# Shaping a nanobody against ribosomal protein eS24

Target, archaeal small ribosomal subunit protein eS24: MELEIKENNDNPLLQRKEIKLVINHENDSTPKRNQVIRDLSEQLKAKKELIIIDHLKNKYGKTETQGYAKVYSNIEALKAIETKPSMARHANLASEPKQTKKPAEEKPKEEAK

Starting nanobody: EVQLVESGGGLVQPGGSLRLSCAASGVTFDDNVMGWFRQAPGKGREFVATHLRVNGYDRTNYADSVKGRFTISRDNAGNSVYLQMNSLRAEDTAVYYCLFRIFLDPGGSRYYTYWGQGTQVTVSS

Computed backbone of the complex, before any changes:
């Protein structure tokens, strides 16, 4: 899987970066959230626990997924904004080692902007 | 319809202090952000401070250039925000804009921002 950051917008009011991304996954299945979080963490040099995947949307007819992620500056900013279900979903994924396990998959309810 | 009225700008000497006020009317939202941006002549708009009220919690954040000198606060009713500016410097000269931001969904993935018309702050000897 190859992850490309299309937009990286700073939002100082919410103490986060708002990331639009595209993933090319060739002939593999839909990318898992923990793989996206790990790659974003490495590319942005950000702690995995500060990354929230808002949604991933697979493009019809292509091995391409579009996504929206939020990368917070600190854990307090994340807790002030994110819902409890969102935090719970991401807590396990952020604490996992580089080995991948069965991540929970839930679709985001709405798209930003 | 939200209206924002800024006040408290003016001329002050370096090292002096000013207190900006912003009153919001027409607001009925529980979760919101109030804060300040500024724009110096010939420059882009710059973040100054934010007072976030979300999920029953209040948080503040400041631009690095104003940390330790500026303090943002909100009145008990939550309809007004204040910016106490101490130890003012020439580079703080700008038009200061109040903002009011509401969240359009849980988790704040979508939001809407209202802006005031601005108040001039000039720091000059």
């Amino acid at each position: 899987m190859e992850l490309e950051i299309k937009e990286n917008n700073d939002n100082p009011l919410l103490q986060r970066k708002e990331i639009k991304l595209v993933i090319n996954h060739e002939n593999d299945s839909t990318p898992k959230r923990n793989q996206v979080i790990r790659d974003l963490s490495e590319q942005l040099k950000a702690k995995k626990e500060l990354i929230i995947i808002d949604h991933l949307k697979n493009k019809y007819g292509k091995t391409e997924t579009q996504g929206y992620a939020k990368v917070y500056s600190n854990i307090e900013a994340l807790k002030a904004i994110e819902t409890k279900p969102s935090m719970a979903r991401h807590a396990n994924l952020a604490s996992e080692p580089k080995q991948t396990k069965k991540p929970a998959e839930e679709k985001p309810k709405e798209e930003a902007k | 319809e939200v209206q924002l009225v800024e006040s408290g700008g003016g001329l002050v000497q370096p090292g002096g202090s000013l207190r900006l006020s912003c009153a919001a009317s027409g607001v009925t939202f529980d979760d919101n952000v109030m804060g300040w941006f500024r724009q110096a002549p010939g420059k882009g708009r710059e973040f100054v401070a934010t007072h976030l009220r979300v999920n029953g919690y209040d948080r503040t954040n400041y631009a690095d250039s104003v940390k330790g000198r500026f303090t943002i606060s909100r009145d008990n009713a939550g309809n007004s925000v204040y910016l106490q500016m101490n130890s003012l410097r020439a580079e703080d000269t700008a038009v200061y804009y109040c903002l009011f931001r509401i969240f359009l969904d849980p988790g704040g993935s979508r939001y809407y921002t209202y802006w005031g018309q601005g108040t001039q702050v000039t720091v000059s000897s």

The site on the target combined a loop (P12, L13, L14), strand residues (N11, Q15, R16, E18, D54, Y68, K70) and a helical stretch from E76 to I81, followed by E82 and T83. Numbering runs sequentially along each chain, without an antibody scheme. All mutations were in the nanobody, and each variant was compared with the parent, the best design at that point. The structures and binding effects are computational predictions that only experiments could confirm.

## 1. D105→Y/P106→N/G108→E

In CDR3, D105 had no steady contact, P106 grazed target T83, and the backbone of G108 hydrogen-bonded to target R16. Replacing them was predicted to impair binding. The variant could not be placed reliably, leaving the cause unclear, although exchanging proline and glycine can alter a loop's shape.

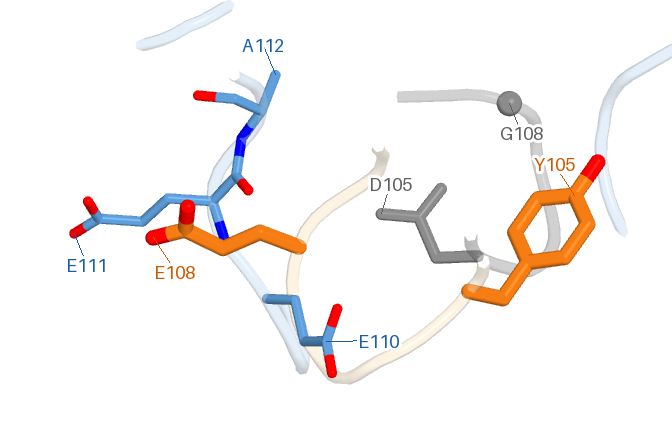
G108→E and D105→Y overlaid on the parent's pose near target E110, E111 and A112, with old side chains gray, new ones orange and target residues blue. These views use one predicted model apiece and draw its polar contacts as dashes; the text counts only contacts that most of the models share.

## 2. V54→I/P106→V

V54 in CDR2 rested against target I81, while P106 lay at the edge of the site. The predicted effect was negative. Again no dependable pose emerged, so contacts could not explain the loss.

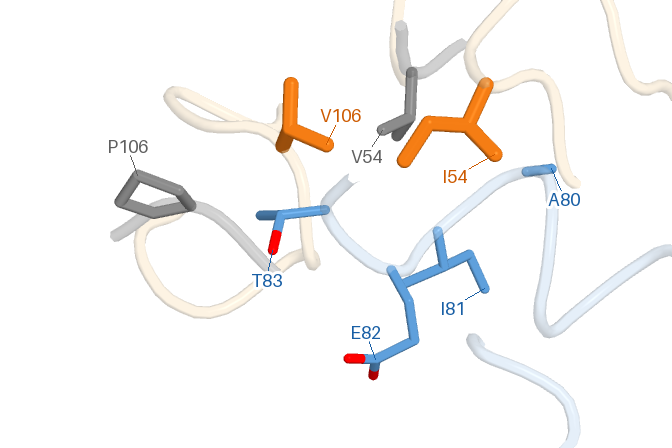
V54→I and P106→V with target A80, I81, E82 and T83.

## 3. R101→I

R101 in CDR3 hydrogen-bonded to target N11. Isoleucine here was predicted to be highly advantageous, and this variant became the parent.

I101 packed against target L13 and L14. Nearby, nanobody V33 reached target L14, F37 met P12, and T50 bonded to the L13 backbone, though V54 lost touch with I81. A compact, nonpolar side chain probably suited the two leucines better than a long, charged one, outweighing the lost hydrogen bond.

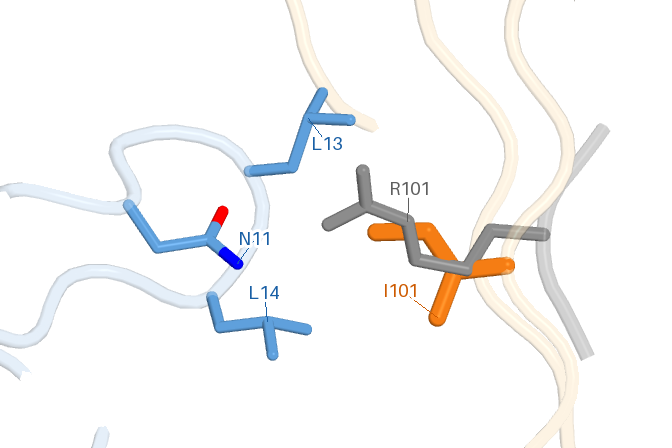
R101→I with target N11, L13 and L14.

## 4. R59→Q/P106→G/Y111→L

R59 in CDR2 leaned on target E76, and P106 brushed T83. Y111 in CDR3 hydrogen-bonded to target N11 and E18 and packed against L14 and E18. The combination was predicted to be damaging.

Q59 and G106 kept similar contacts, but L111 retained only the L14 packing. Losing tyrosine's hydrogen bonds may have mattered, though the other mutations could have contributed.

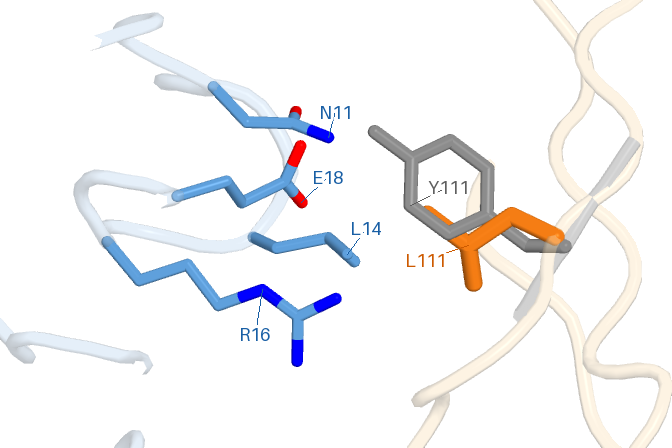
Y111→L with target N11, L14, R16 and E18.

## 5. P106→V/G107→R/S109→R

Next to the peripheral P106, G107 bonded through its backbone to target K70, and S109 hydrogen-bonded to target D54 and K70. This set was predicted to impair binding severely.

Both arginines formed salt bridges with target D54, but serine's hydrogen bonds disappeared and R107 approached the like-charged target R89. Added positive charge may have been a poor trade in an area already holding basic residues.

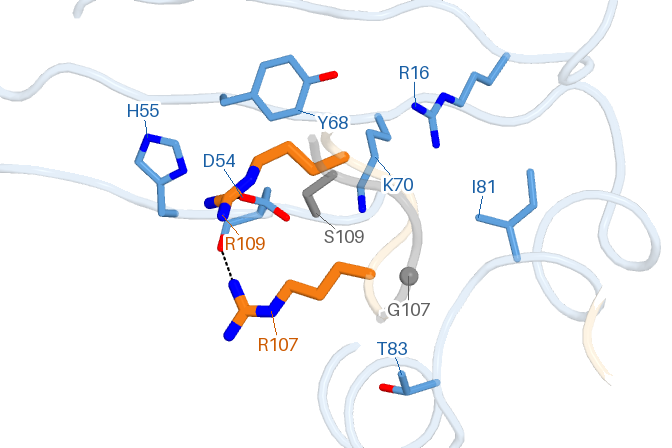
G107→R and S109→R with target R16, D54, Y68 and K70.

## 6. T50→F

T50 in CDR2 packed against target L13 and hydrogen-bonded to its backbone. The predicted effect of phenylalanine was strongly negative.

The ring touched target L13 and Q15 but could not supply the hydrogen bond. Framework residues F47 and N61 also lost their packing against target P12 and Q15, respectively. In this parent's surroundings, the larger side chain seemed to disturb its neighbours.

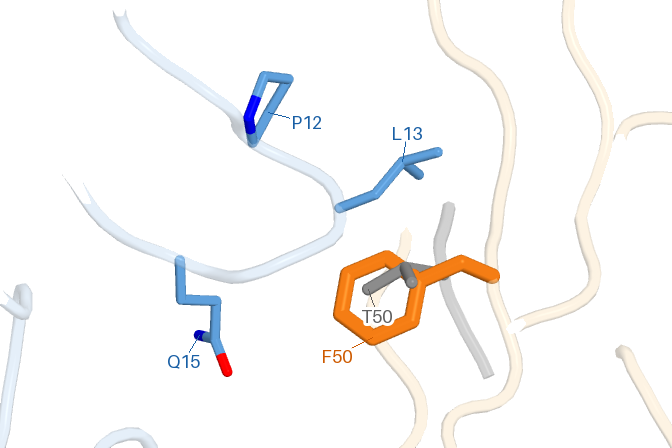
T50→F with target P12, L13 and Q15.

## 7. N55→R/Y112→R

N55 in CDR2 only skimmed target A80, I81 and E82, and Y112 in CDR3 had no lasting contact. The pair was predicted to improve binding and was carried forward.

R55 hydrogen-bonded to the backbone of target I81 and E82, while R112 stayed off the target. Arginine's reach and donor groups suit the exposed carbonyls at a helix end, which offers a plausible explanation, although neither mutation was tested alone.

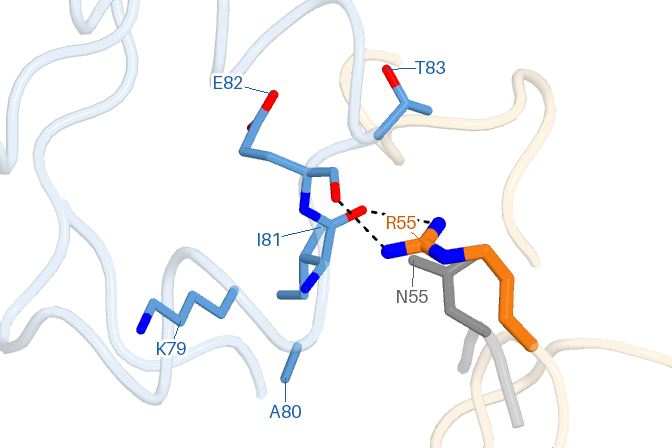
N55→R with target A80, I81, E82 and T83.

## 8. G107→Y/S109→N

G107 made its backbone bond to target K70, and S109 bonded to D54 and K70. These mutations were predicted to be very damaging.

The hydrogen bonds survived, and N109 added packing against target D54 and Y68, so the contacts did not account for the result. Larger residues may have strained this stretch of CDR3.

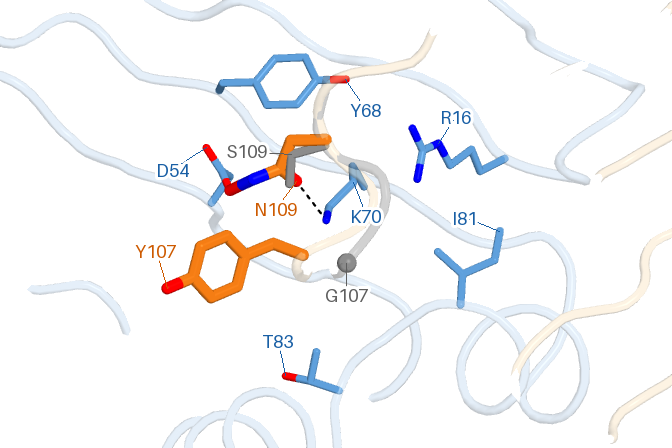
S109→N and G107→Y with target R16, D54, Y68 and K70.

## 9. F103→M/S109→Q

F103 in CDR3 spanned target L14 and I81, while S109 linked D54 and K70. A large negative effect was predicted.

M103 held on to target I81 alone, and Q109 lay against D54 and Y68 without serine's hydrogen bonds. Either loss could have been costly. A broad aromatic ring may bridge two hydrophobic patches better than flexible methionine.

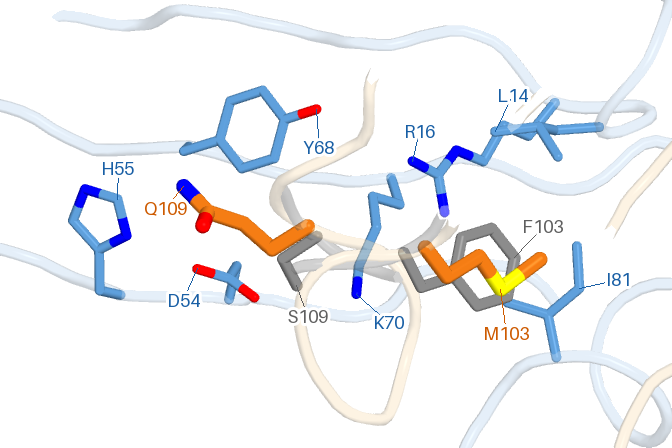
S109→Q and F103→M with target L14, D54, Y68, K70 and I81.

## 10. F29→S

F29 in CDR1 made no persistent contact with the target. Serine was predicted to be tolerated, with essentially no change, and the parent was retained. S29 also stayed clear of the target, consistent with a position outside the interface.

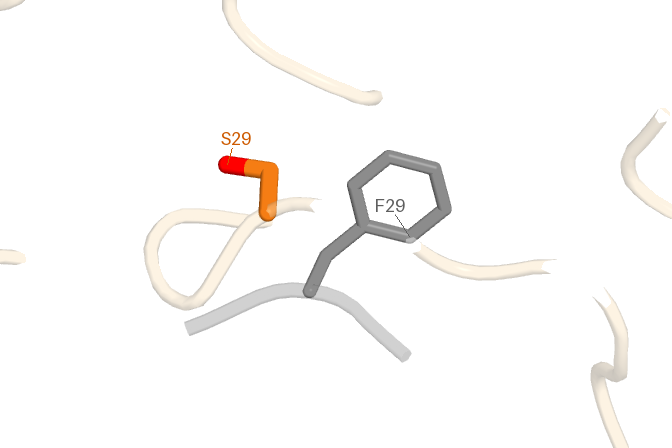
F29→S, with no target residue near enough to be drawn.

## 11. D31→N/T50→F/L99→E

D31 in CDR1 had no steady contact. T50 and the CDR3 residue L99 both packed against target L13, with T50 also bonding to its backbone. Together, the mutations were predicted to be advantageous, giving a new parent.

F50 lay against target L13 and Q15, E99 still touched L13, and N31 remained out of contact. Nanobody V33 lost target L14, N61 lost Q15, and G107 lost its bond to K70. These contacts did not explain the gain. Since T50→F alone had been strongly unfavorable in an earlier parent, its effect probably depended on context, perhaps on the residue at position 99.

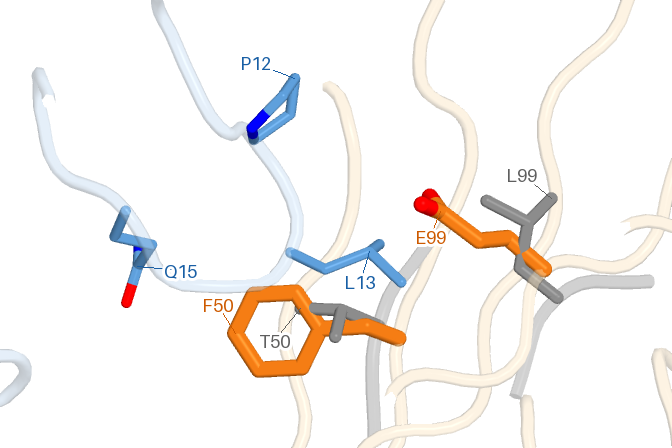
T50→F and L99→E with target P12, L13 and Q15.

## 12. L52→V

L52 in CDR2 packed against target I81. Shortening it to valine was predicted to impair binding sharply.

V52 no longer packed on I81 and only grazed target A80. Nanobody F47 and R59 also lost packing against target P12 and E76, while V33 and G107 regained their earlier contacts. Hydrophobic character was apparently insufficient without leucine's length.

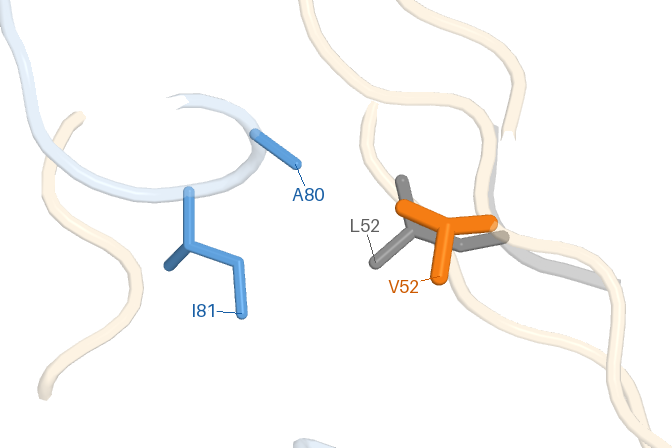
L52→V with target A80 and I81.

## 13. G35→D/L52→H/Y111→Q

G35 in CDR1 sat just within reach of target L13, L52 met I81, and Y111 engaged N11, L14 and E18. The predicted effect was heavily negative.

The binding pose was too uncertain to yield contacts. Placing polar groups beside hydrophobic target residues could have been costly, but no single mutation could be blamed.

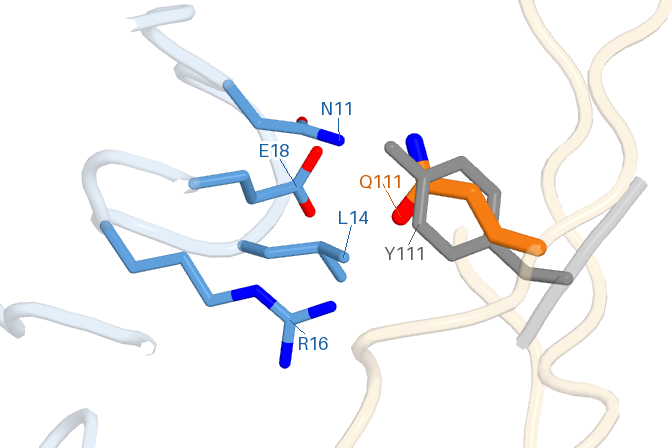
Y111→Q overlaid on the parent's pose, with target N11, L14, R16 and E18.

## 14. S109→Q/Y111→N

S109 and Y111 tied CDR3 to the target's strands, through D54 and K70 and through N11 and E18, respectively. Changing both was predicted to be highly damaging.

Q109 again traded hydrogen bonds for packing, and N111 kept only a bond to target E18. Contacts around target P12, L13 and Q15 were also rearranged. Polar replacements apparently could not reproduce the original geometry.

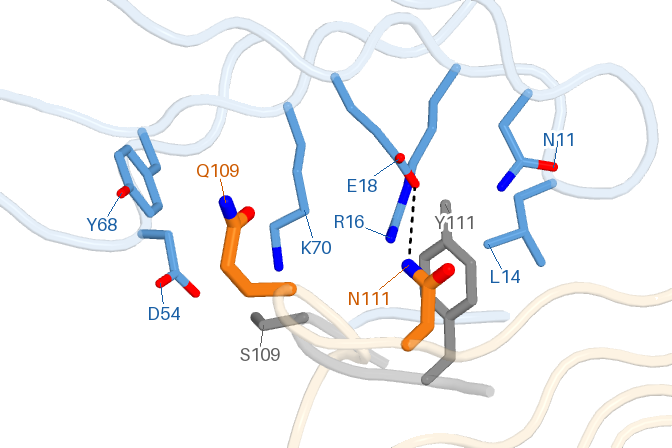
S109→Q and Y111→N with target N11, L14, E18, D54, Y68 and K70.

## 15. S109→D

Here S109, bonded to target D54 and K70, was changed on its own. Aspartate was predicted to impair binding.

D109 formed a salt bridge with target K70 but sat close to the acidic D54 and E82. Repulsion probably offset the attraction, whereas serine's small, neutral hydroxyl could serve both an acidic and a basic partner.

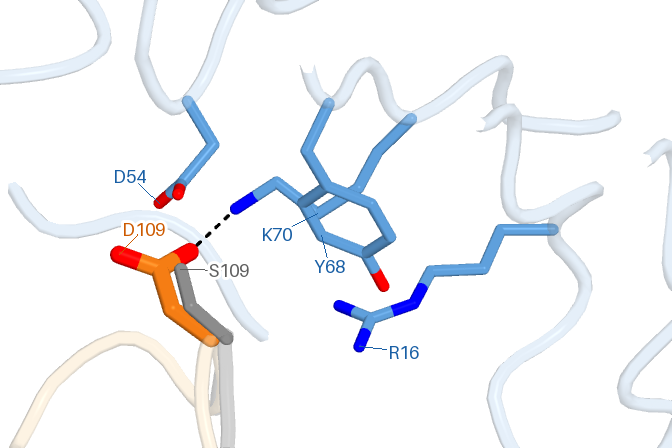
S109→D with target R16, D54, Y68 and K70.

## 16. G35→I/Y111→S

G35 lay at the margin of target L13, and Y111 contacted N11, L14 and E18. For this pair, the predicted effect was strongly negative.

No trustworthy complex was obtained. Position 35 may have lacked room for a side chain, but both variants that changed it also removed Y111, so the effects could not be separated.

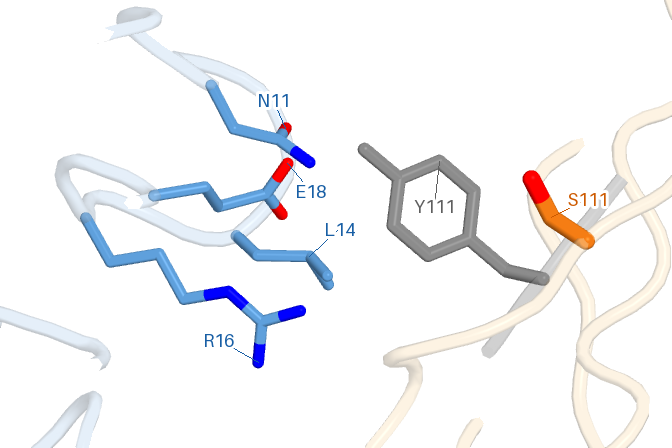
Y111→S with target N11, L14, R16 and E18.

## 17. R55→Y/P106→L/S109→A

R55 bonded to the backbone of target I81 and E82 and packed against T83. P106 brushed I81 and T83, and S109 bonded to D54 and K70. The set was predicted to be severely damaging.

Y55 kept only the bond to target I81, L106 remained peripheral, and A109 made only glancing contacts. The loss of hydrogen bonds at positions 55 and 109 was a likely cause.

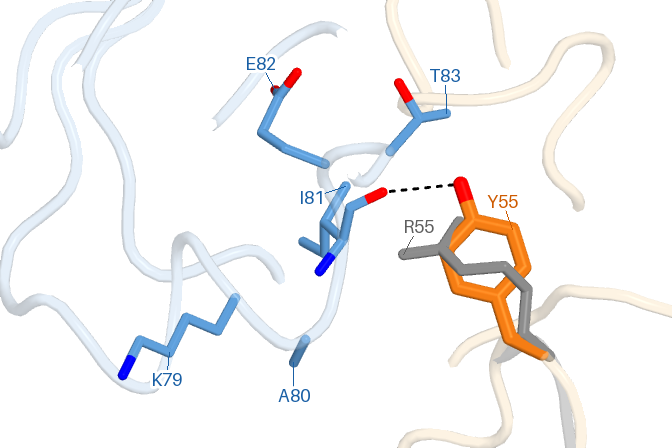
R55→Y with target A80, I81, E82 and T83.

## What the predictions favor

The best design was variant 11, which combined D31→N/T50→F/N55→R/L99→E/R101→I/Y112→R. Its interface was modelled with confidence, and its predicted binding was far better than that of the starting nanobody.

Final sequence: EVQLVESGGGLVQPGGSLRLSCAASGVTFDNNVMGWFRQAPGKGREFVAFHLRVRGYDRTNYADSVKGRFTISRDNAGNSVYLQMNSLRAEDTAVYYCEFIIFLDPGGSRYRTYWGQGTQVTVSS

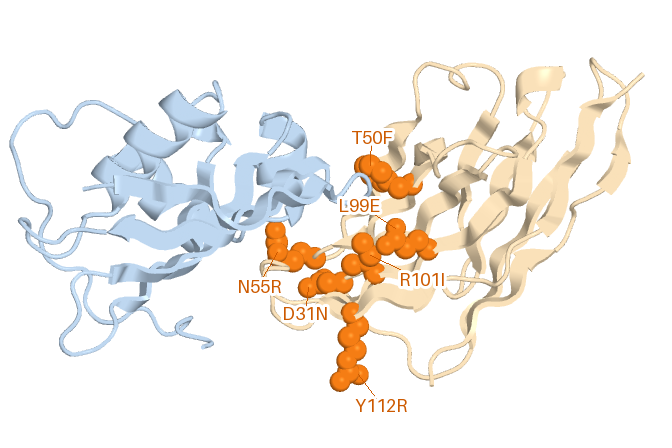
The final complex, with the target pale blue, the nanobody pale orange and side chains that differ from the start as orange spheres.

The predictions favored a largely hydrophobic surface around target P12, L13 and L14, supplied by nanobody V33, F37, F47, F50 and I101. Isoleucine at 101 was the clearest single gain, while F50 was favorable only in the variant that also carried N31 and E99. Target I81 was well served by leucine's length at nanobody position 52 and by the ring of F103, which also reached L14.

Around this core, the predictions favored precisely placed polar groups. A long donor at nanobody position 55 reached the target's I81 and E82 backbone, R59 bonded to target Q15, and the G108 backbone bonded to target R16. Small, neutral S109 linked target D54 and K70, while Y111 combined packing with bonds to target N11 and E18.

The changes to avoid, on these predictions, were shortening L52, putting charge at 109 and introducing F50 alone. Every variant that altered G35, F103, the P106–S109 stretch or Y111 also fared worse, though most carried several mutations. Extra salt bridges or packing did not improve predicted binding when they came at the expense of small, well-placed CDR3 residues.